The binder covers a surface of its target, an AbiEi family antitoxin domain protein of a type IV toxin-antitoxin system from Hyphomicrobiales, where a short loop runs into a helix rich in glycine, threonine and serine. It also reaches a neighbouring stretch where another helix ends in a loop. The binder is a 90-residue minibinder with three helices.

Target sequence: MFELGAERKPLALLVGAYPAGYTEAQWASLAGFKRTGGTWSTYKSRLRTKGAVEQRGDLWFATQVGVDAIGGDIPDMPRTPDERLAMWKSKIAAVGPMLDVLRNFYPNQISRDDLAQQIGMAAGGGSFGTYLSRLRSNGLLEEPQRGFYRLTSAIMGDI

Starting binder: SDEDDEEDRGRYAGMTREERRFERPKDEIVEILELEIDEVDDILYGFRKQLDKATAEGDKREARIAGAKVDFALGIVEALMEIKAEVQAL

Folding the sequences together gives this model.
């Protein structure tokens, strides 16, 4: 049977942006994958092999083959910041409370100590640092000022 | 205990005591699954690099071996993700 597997969602994101593109980091994060993960790398490779996507400079694009394969229907994509956050909370359940605090402060930044206090964790604790690192590696967290955190525009932008 | 304070952060708000007694062990299992998924995903990334290298060098035998490793590890990741989703839905 002809079918896009789990790589359908990453493709649908590029089709929705067509004829514009995303950097790979933006594309992976919006799709809910770590850019340096094996799953992401495999889905990207499948789409490239099928001729559904192409890279131009730093940006990735759907091709006409990719656009046709999606057929104009993208019903399962998280289209709003809150839907994208809900997706990430389902993928990394442990960081849910941290994401909620960051969401409530957005577009304002929050200090490390205040973020830890809001979620009832020790700012110097190993678990807290691990959660920050997971958000950062998945492209969800930025540090606009040293020691202050905010969600990235990739997740929060309707832009 | 100090761990009980973490139970009250956001996620468990609005739940009864009995509901929290069920949700907490469930959340712990989910966290373990998330860690295992991440670990296998890193291993898979290594297999992807092996496959890409073999493909670029035209080494068909090595590409088949690496490709099988990729398929196997991806199957594990996807199965773990499905198991996690089922646990979250309980």
């Amino acid at each position: 049977m002809f079918e896009l597997g789990a790589e359908r969602k990453p493709l649908a994101l590029l089709v929705g942006a067509y004829p514009a593109g995303y950097t790979e980091a933006q594309w992976a994060s919006l799709a809910g994958f770590k850019r340096t993960g094996g799953t992401w790398s495999t889905y990207k490779s499948r789409l490239r092999t099928k001729g559904a996507v192409e890279q131009r400079g730093d940006l990735w694009f759907a091709t006409q083959v990719g656009v046709d394969a999606i057929g104009g229907d993208i019903p399962d994509m998280p289209r709003t910041p809150d839907e994208r956050l809900a997706m990430w909370k389902s993928k990394i359940a442990a960081v849910g409370p941290m994401l909620d605090v960051l969401r409530n402060f957005y577009p304002n930044q929050i200090s490390r100590d205040d973020l830890a206090q809001q979620i009832g964790m020790a700012a110097g604790g190993g678990s807290f640092g691990t959660y920050l690192s997971r958000l950062r590696s998945n492209g969800l967290l930025e540090e606009p000022q040293r020691g202050f955190y905010r969600l990235t525009s990739a997740i929060m932008g309707d832009i | 205990s100090d761990e009980d304070d973490e139970e009250d952060r956001g996620r468990y708000a609005g739940m009864t005591r009995e509901e929290r007694r069920f949700e907490r062990p469930k959340d712990e299992i989910v966290e373990i699954l998330e860690l295992e998924i991440d670990e296998v995903d890193d291993i898979l990334y290594g297999f992807r690099k092996q496959l890409d290298k073999a493909t670029a060098e035209g080494d068909k035998r090595e590409a088949r071996i690496a490709g099988a490793k990729v398929d196997f590890a991806l199957g594990i990741v996807e199965a773990l993700m499905e198991i996690k989703a089922e646990v979250q839905a309980l």

All structures here are computed, and every outcome rests on a predicted interface rather than a measured affinity. Each round edits the parent sequence, meaning the best design so far, and is compared with it.

## Round 1: R9A/L44F

Binder Arg9, in helix 1, only grazes target Ile119, while Leu44, in helix 2, rests against target Gly38. The binder carrying R9A/L44F is predicted to underperform the parent sequence, which stays in place.

The variant has no reliable bound pose. A glycine lets a partner come close to the target backbone, so a phenyl ring may be too bulky here, but the effect of losing the arginine cannot be separated out.

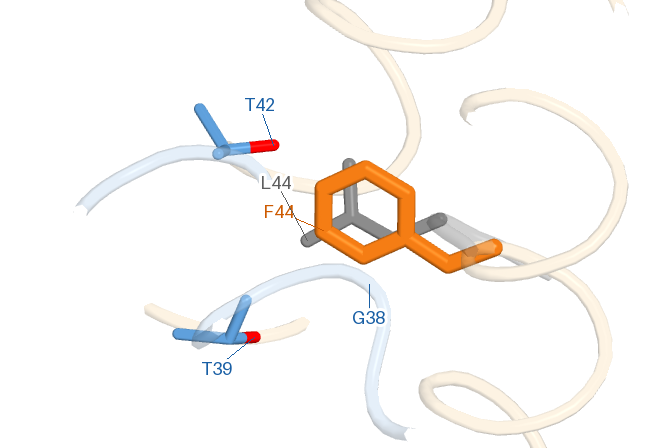
L44F beside target Gly38, Thr39 and Thr42, with the old side chain in gray, the new one in orange and target residues in blue. Throughout, dashed lines are the polar contacts of just the one model drawn; a bond that most other predictions lack is treated as absent in the text.

## Round 2: D41N/Q88H

Binder Asp41, in helix 2, lies against target Gly37 and hydrogen-bonds to the backbone of Gly38 and Thr39 and to the Thr39 side chain. Binder Gln88, in helix 3, hydrogen-bonds to the backbone of target Ser90. For D41N/Q88H, the predicted outcome is a large loss of affinity, and the edits are dropped.

The model cannot place this variant with confidence. Asp41 sits at the start of a target helix, where exposed backbone NH groups favor a negative charge. Neutral asparagine would plausibly cap that helix less well, although His88 may share the responsibility.

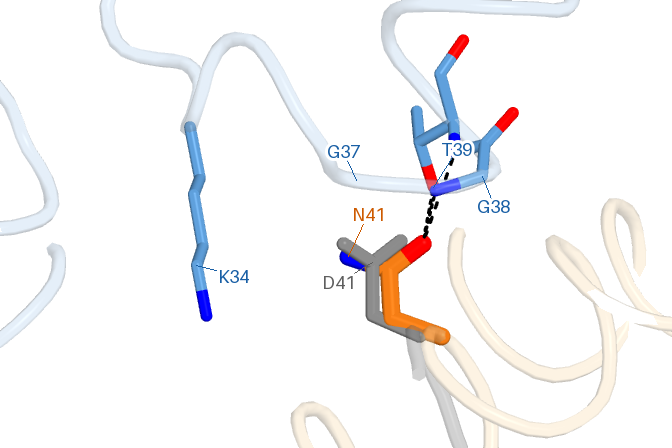
D41N with target Lys34, Gly37, Gly38 and Thr39.

## Round 3: D38E

Binder Asp38, in helix 2, forms a salt bridge with target Lys34. The modelled interaction between the target and the D38E variant is essentially unaffected, so the parent sequence keeps its aspartate.

The longer Glu38 pairs with target Arg134 instead. Trading one basic partner for another appears to be an even exchange.

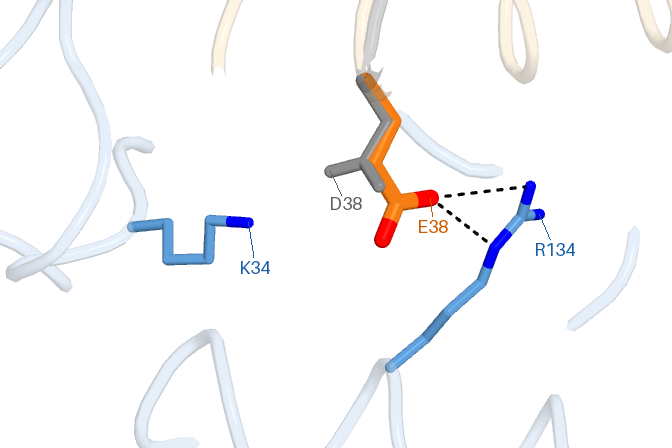
D38E with target Lys34 and Arg134.

## Round 4: D41F

This edit changes binder Asp41 alone, the residue hydrogen-bonded to target Gly38 and Thr39. With D41F, predicted affinity for the target decreases sharply, and the edit is discarded.

No dependable pose emerges. A phenyl ring cannot accept the hydrogen bonds that the carboxylate does, and it probably crowds the target backbone. Together with round 2, this suggests that the site calls for a small, negatively charged acceptor.

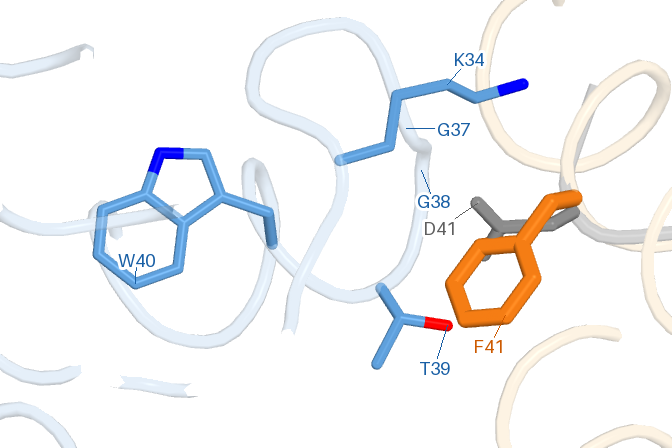
D41F, laid onto the pose of the parent sequence, with target Lys34, Gly37, Gly38, Thr39 and Trp40.

## Round 5: R48Q

Binder Arg48, in helix 2, leans on target Thr42 and hydrogen-bonds to Ser45. The R48Q variant, set against the parent sequence, is a stronger predicted binder and becomes the new parent sequence.

Gln48 fits against target Ser41 and Thr42 and hydrogen-bonds to both Thr42 and Ser45. Elsewhere, binder Asp71 gains a salt bridge with target Arg46, while binder Asp38 loses its bridge to target Lys34. A shorter amide that both donates and accepts hydrogen bonds seems well suited to this row of hydroxyls, and removing a positive charge near target Arg46 may also help.

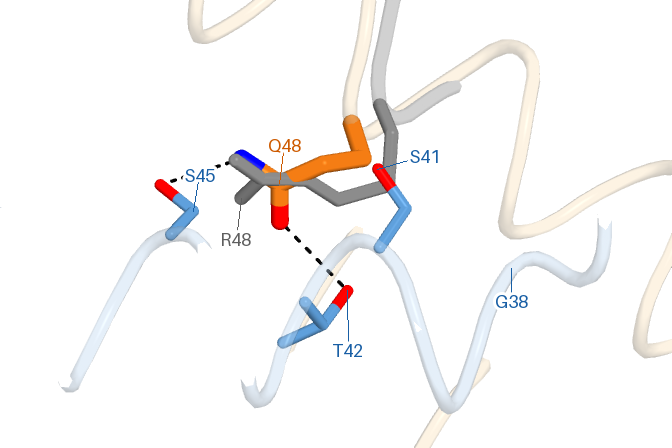
R48Q with target Gly38, Ser41, Thr42 and Ser45.

## Round 6: E34Q

Binder Glu34, in helix 2, sits against target Ile92 and hydrogen-bonds to the backbone of Ala93. Carrying E34Q, the binder is expected to bind less well than the parent sequence, so the glutamate stays.

Gln34 loses those contacts and merely brushes target Lys91. The two side chains are nearly the same size, which points to the carboxylate as the feature that holds this position against the target loop.

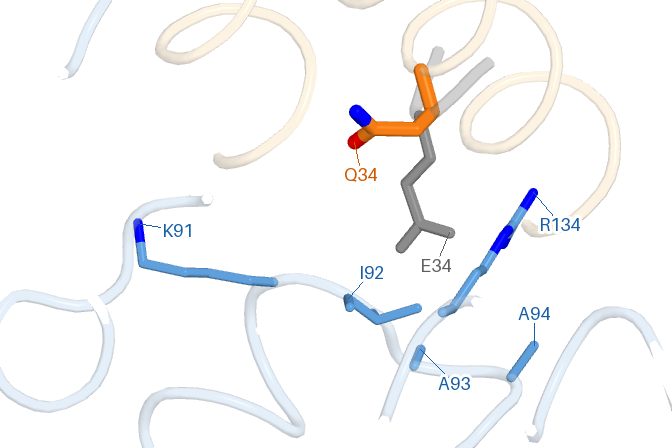
E34Q with target Lys91, Ile92, Ala93, Ala94 and Arg134.

## Round 7: G10I

Binder Gly10, in helix 1, has no lasting contact with the target. For G10I, the prediction is no real change in affinity, and the edit is not carried into the next round.

Ile10 comes just within reach of target Ile119. The pairing is hydrophobic, but so light a touch probably buries too little surface to matter.

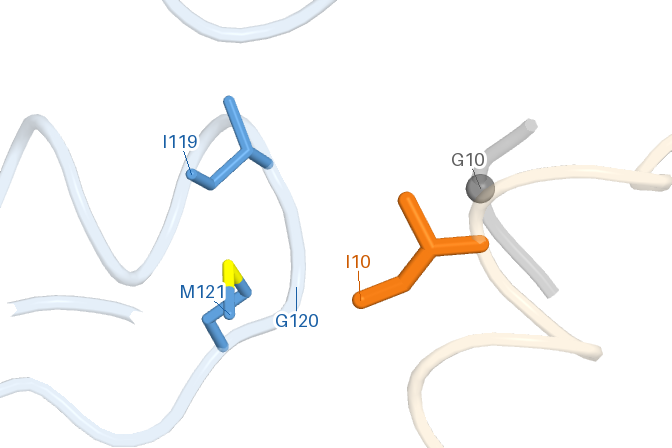
G10I with target Ile119, Gly120 and Met121.

## Round 8: K49L

Binder Lys49, in helix 2, makes no consistent contact with the target. The computed interaction is unaffected by K49L, and the parent sequence is retained.

Leu49 finds no partner either. Although it is next to Gln48 in sequence, it points in a different direction around the helix, which may explain why exchanging charge for hydrophobic surface matters so little.

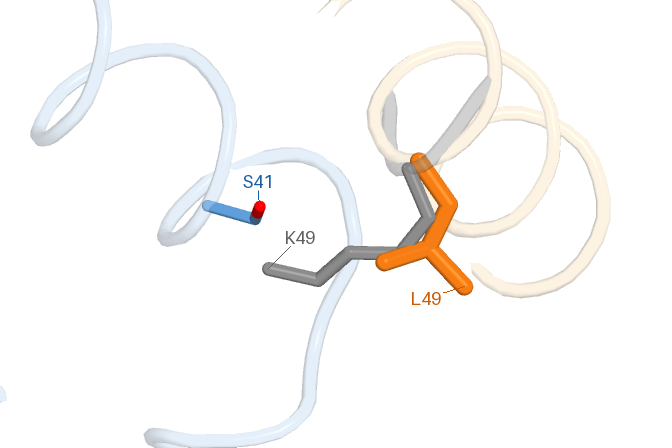
K49L with target Ser41.

## Round 9: K84H

Binder Lys84, in helix 3, hydrogen-bonds to the backbone of target Ser90 and Lys91. With K84H, affinity for the target is predicted to increase, and the edit joins R48Q in the parent sequence.

His84 gives up those hydrogen bonds and lies against target Lys91. A compact, largely neutral ring may offer the lysine's carbon chain a better surface while avoiding two positive charges side by side.

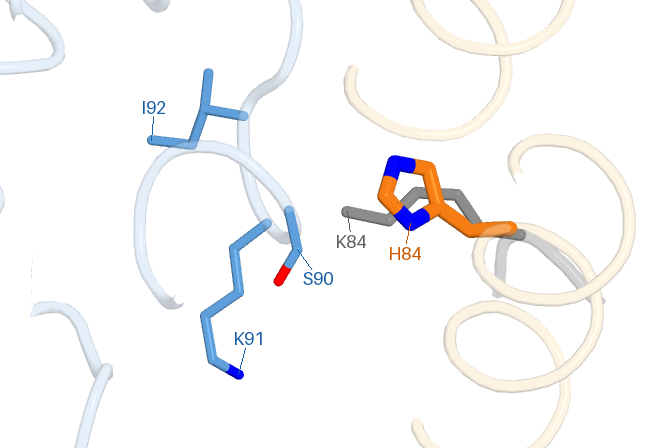
K84H with target Ser90, Lys91 and Ile92.

## Round 10: E31F/H84L

Binder Glu31, in helix 2, skims target Ala94, and His84 rests on target Lys91. Set against the parent sequence, the E31F/H84L variant is a weaker predicted binder and is set aside.

Phe31 makes no stable contact, and Leu84 has only a faint touch on target Ser90 and Lys91. Leucine also lacks a positive charge, so the shape or polarity of the histidine may matter beyond charge removal. The loss could equally come from E31F, since neither edit is tested alone.

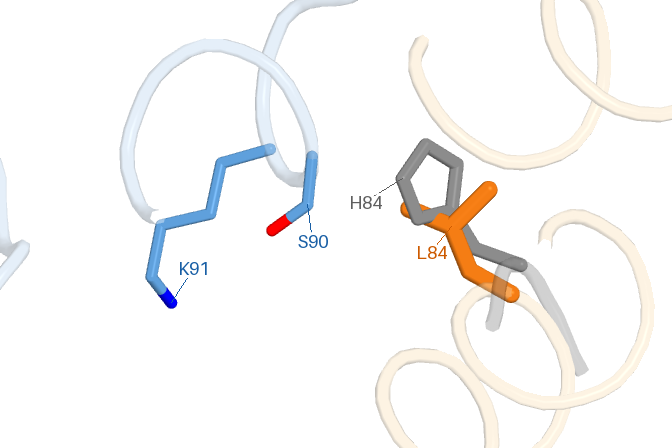
H84L with target Ser90 and Lys91.

## Round 11: L35M

Binder Leu35, in helix 2, does not engage the target. The binder carrying L35M matches the parent sequence in predicted binding, and the leucine is kept.

Met35 also stays clear of the target. A conservative hydrophobic swap outside the contact surface presumably leaves the interface as it is.

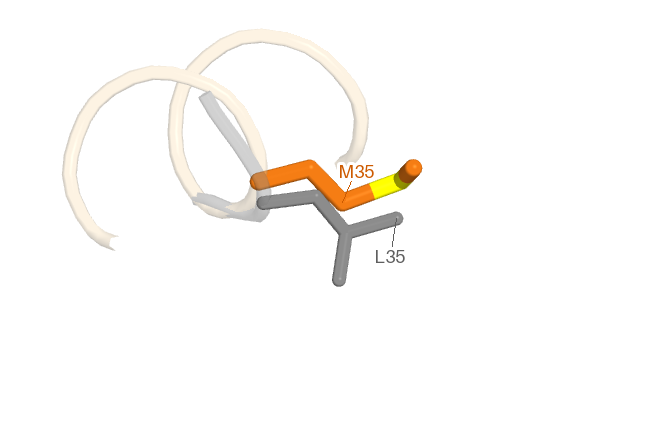
L35M, with no target residue close enough to be drawn.

## Round 12: L44Q/K49H

Binder Leu44 now packs against target Gly38 and Thr39, and Lys49 lightly touches target Ser41. The predicted outcome for L44Q/K49H is a large loss of affinity, so neither edit is kept.

The variant cannot be docked with any certainty. Position 49 tolerates leucine in round 8, which makes L44Q the likelier cause, though histidine at 49 is not tested alone. With round 1, this hints that position 44 needs both the size and the nonpolar character of leucine.

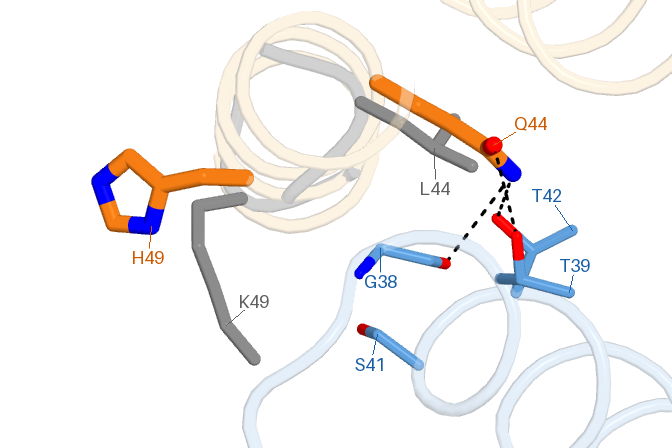
L44Q and K49H with target Gly38, Thr39, Ser41 and Thr42.

## Round 13: Q88N

Binder Gln88 lies against target Ser90 and hydrogen-bonds to its backbone. The predicted interaction with the target neither benefits nor suffers from Q88N, and the parent sequence is unchanged.

The shorter Asn88 keeps the backbone hydrogen bond, so either amide seems able to serve here. Binder Arg11 also settles on target Ala94, and binder Asp52 hydrogen-bonds to target Ser45, but these additions bring no evident gain.

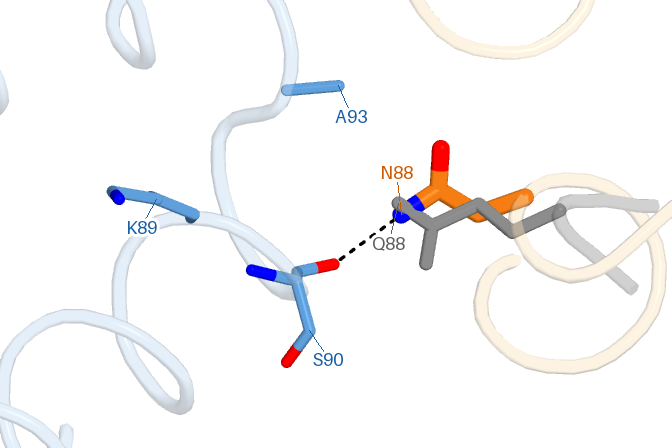
Q88N with target Lys89, Ser90 and Ala93.

## Round 14: G10I/V30A

Binder Gly10 still has no steady partner, and Val30, in helix 2, makes only glancing contact with target Ala93. With G10I/V30A, affinity for the target is expected to rise, and both edits enter the parent sequence.

Ile10 now packs against target Ile119, while Ala30 remains marginal to target Ala93. More of helix 1 engages: binder Glu6 meets target Gly120, and binder Glu7 rests on target Met121 and hydrogen-bonds to Tyr131. G10I alone makes no difference in round 7, so the smaller Ala30 may let helix 1 settle closer. However, V30A is never tested alone and His84 has arrived in the meantime, so the credit cannot be assigned.

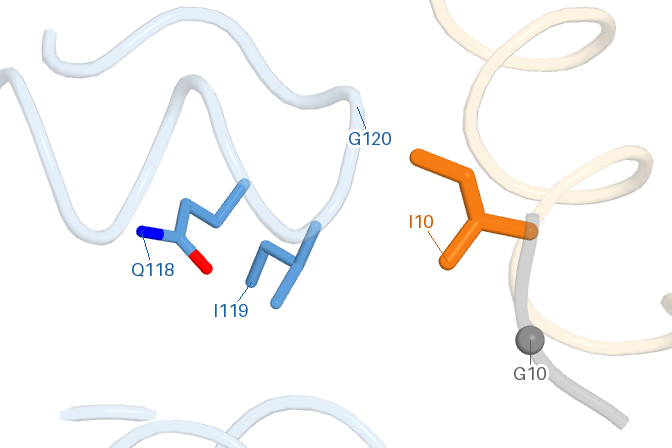
G10I with target Gln118, Ile119 and Gly120.

## Round 15: E34Q

In the current parent sequence, binder Glu34 packs against target Ile92 and Ala93, hydrogen-bonds to the Ala93 backbone and forms a salt bridge with Arg134. The E34Q variant is a far weaker predicted binder than this parent and is not adopted.

Gln34 again just brushes target Lys91. Helix 1 also lets go, with binder Glu6, Glu7 and Ile10 losing their respective contacts with target Gly120, Tyr131 and Ile119. The penalty is larger than in round 6, plausibly because the carboxylate now pairs with target Arg134 and supports the pose on which helix 1 depends.

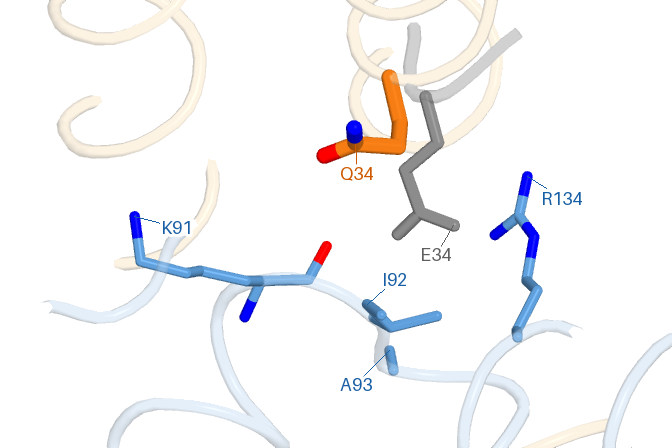
E34Q with target Lys91, Ile92, Ala93 and Arg134.

## The resulting design

The best design comes from round 14 and carries G10I/V30A/R48Q/K84H. It is predicted to bind far better than the starting binder, with a confidently modelled interface.

Final binder: SDEDDEEDRIRYAGMTREERRFERPKDEIAEILELEIDEVDDILYGFQKQLDKATAEGDKREARIAGAKVDFALGIVEALMEIHAEVQAL

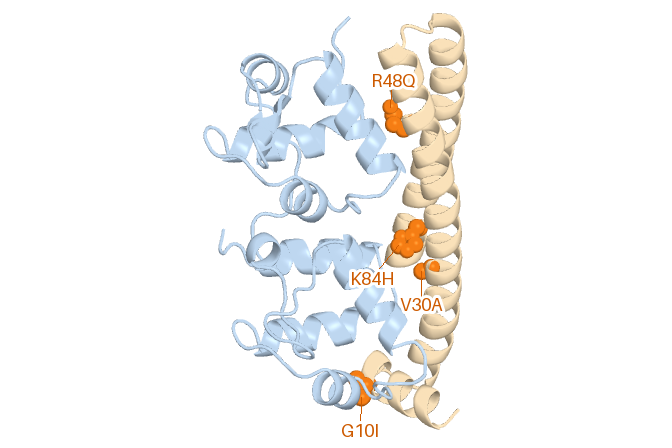
The whole final complex, with the target in pale blue, the binder in pale orange and the side chains that differ from the start as orange spheres.

## What the target wants

The predictions favor two carboxylates on binder helix 2: Asp41 at the start of the target helix bearing Gly38 and Thr39, and Glu34 between the target's Ile92–Ala93 loop and Arg134. They also favor a medium-sized aliphatic side chain at binder position 44, over target Gly38, and glutamine at 48 for the hydroxyls of target Thr42 and Ser45.

On helix 3, the models prefer histidine to lysine at 84, beside target Lys91, and accept either amide at 88 for the target's Ser90 backbone. Binder Tyr45, Asp71, Leu74 and Glu78 also line the target's Thr36–Arg46 stretch, but are never varied. Ile10, in combination with Ala30, accompanies an extension of the interface to the target's Ile119–Met121 patch.

The changes to avoid, by these predictions, are neutralizing Glu34 and replacing Asp41, especially with a bulky ring. Aromatic or polar replacements for Leu44 also look unfavorable, though that evidence comes only from paired edits. The single swaps tried at binder positions 35, 38 and 49 offer no predicted gain.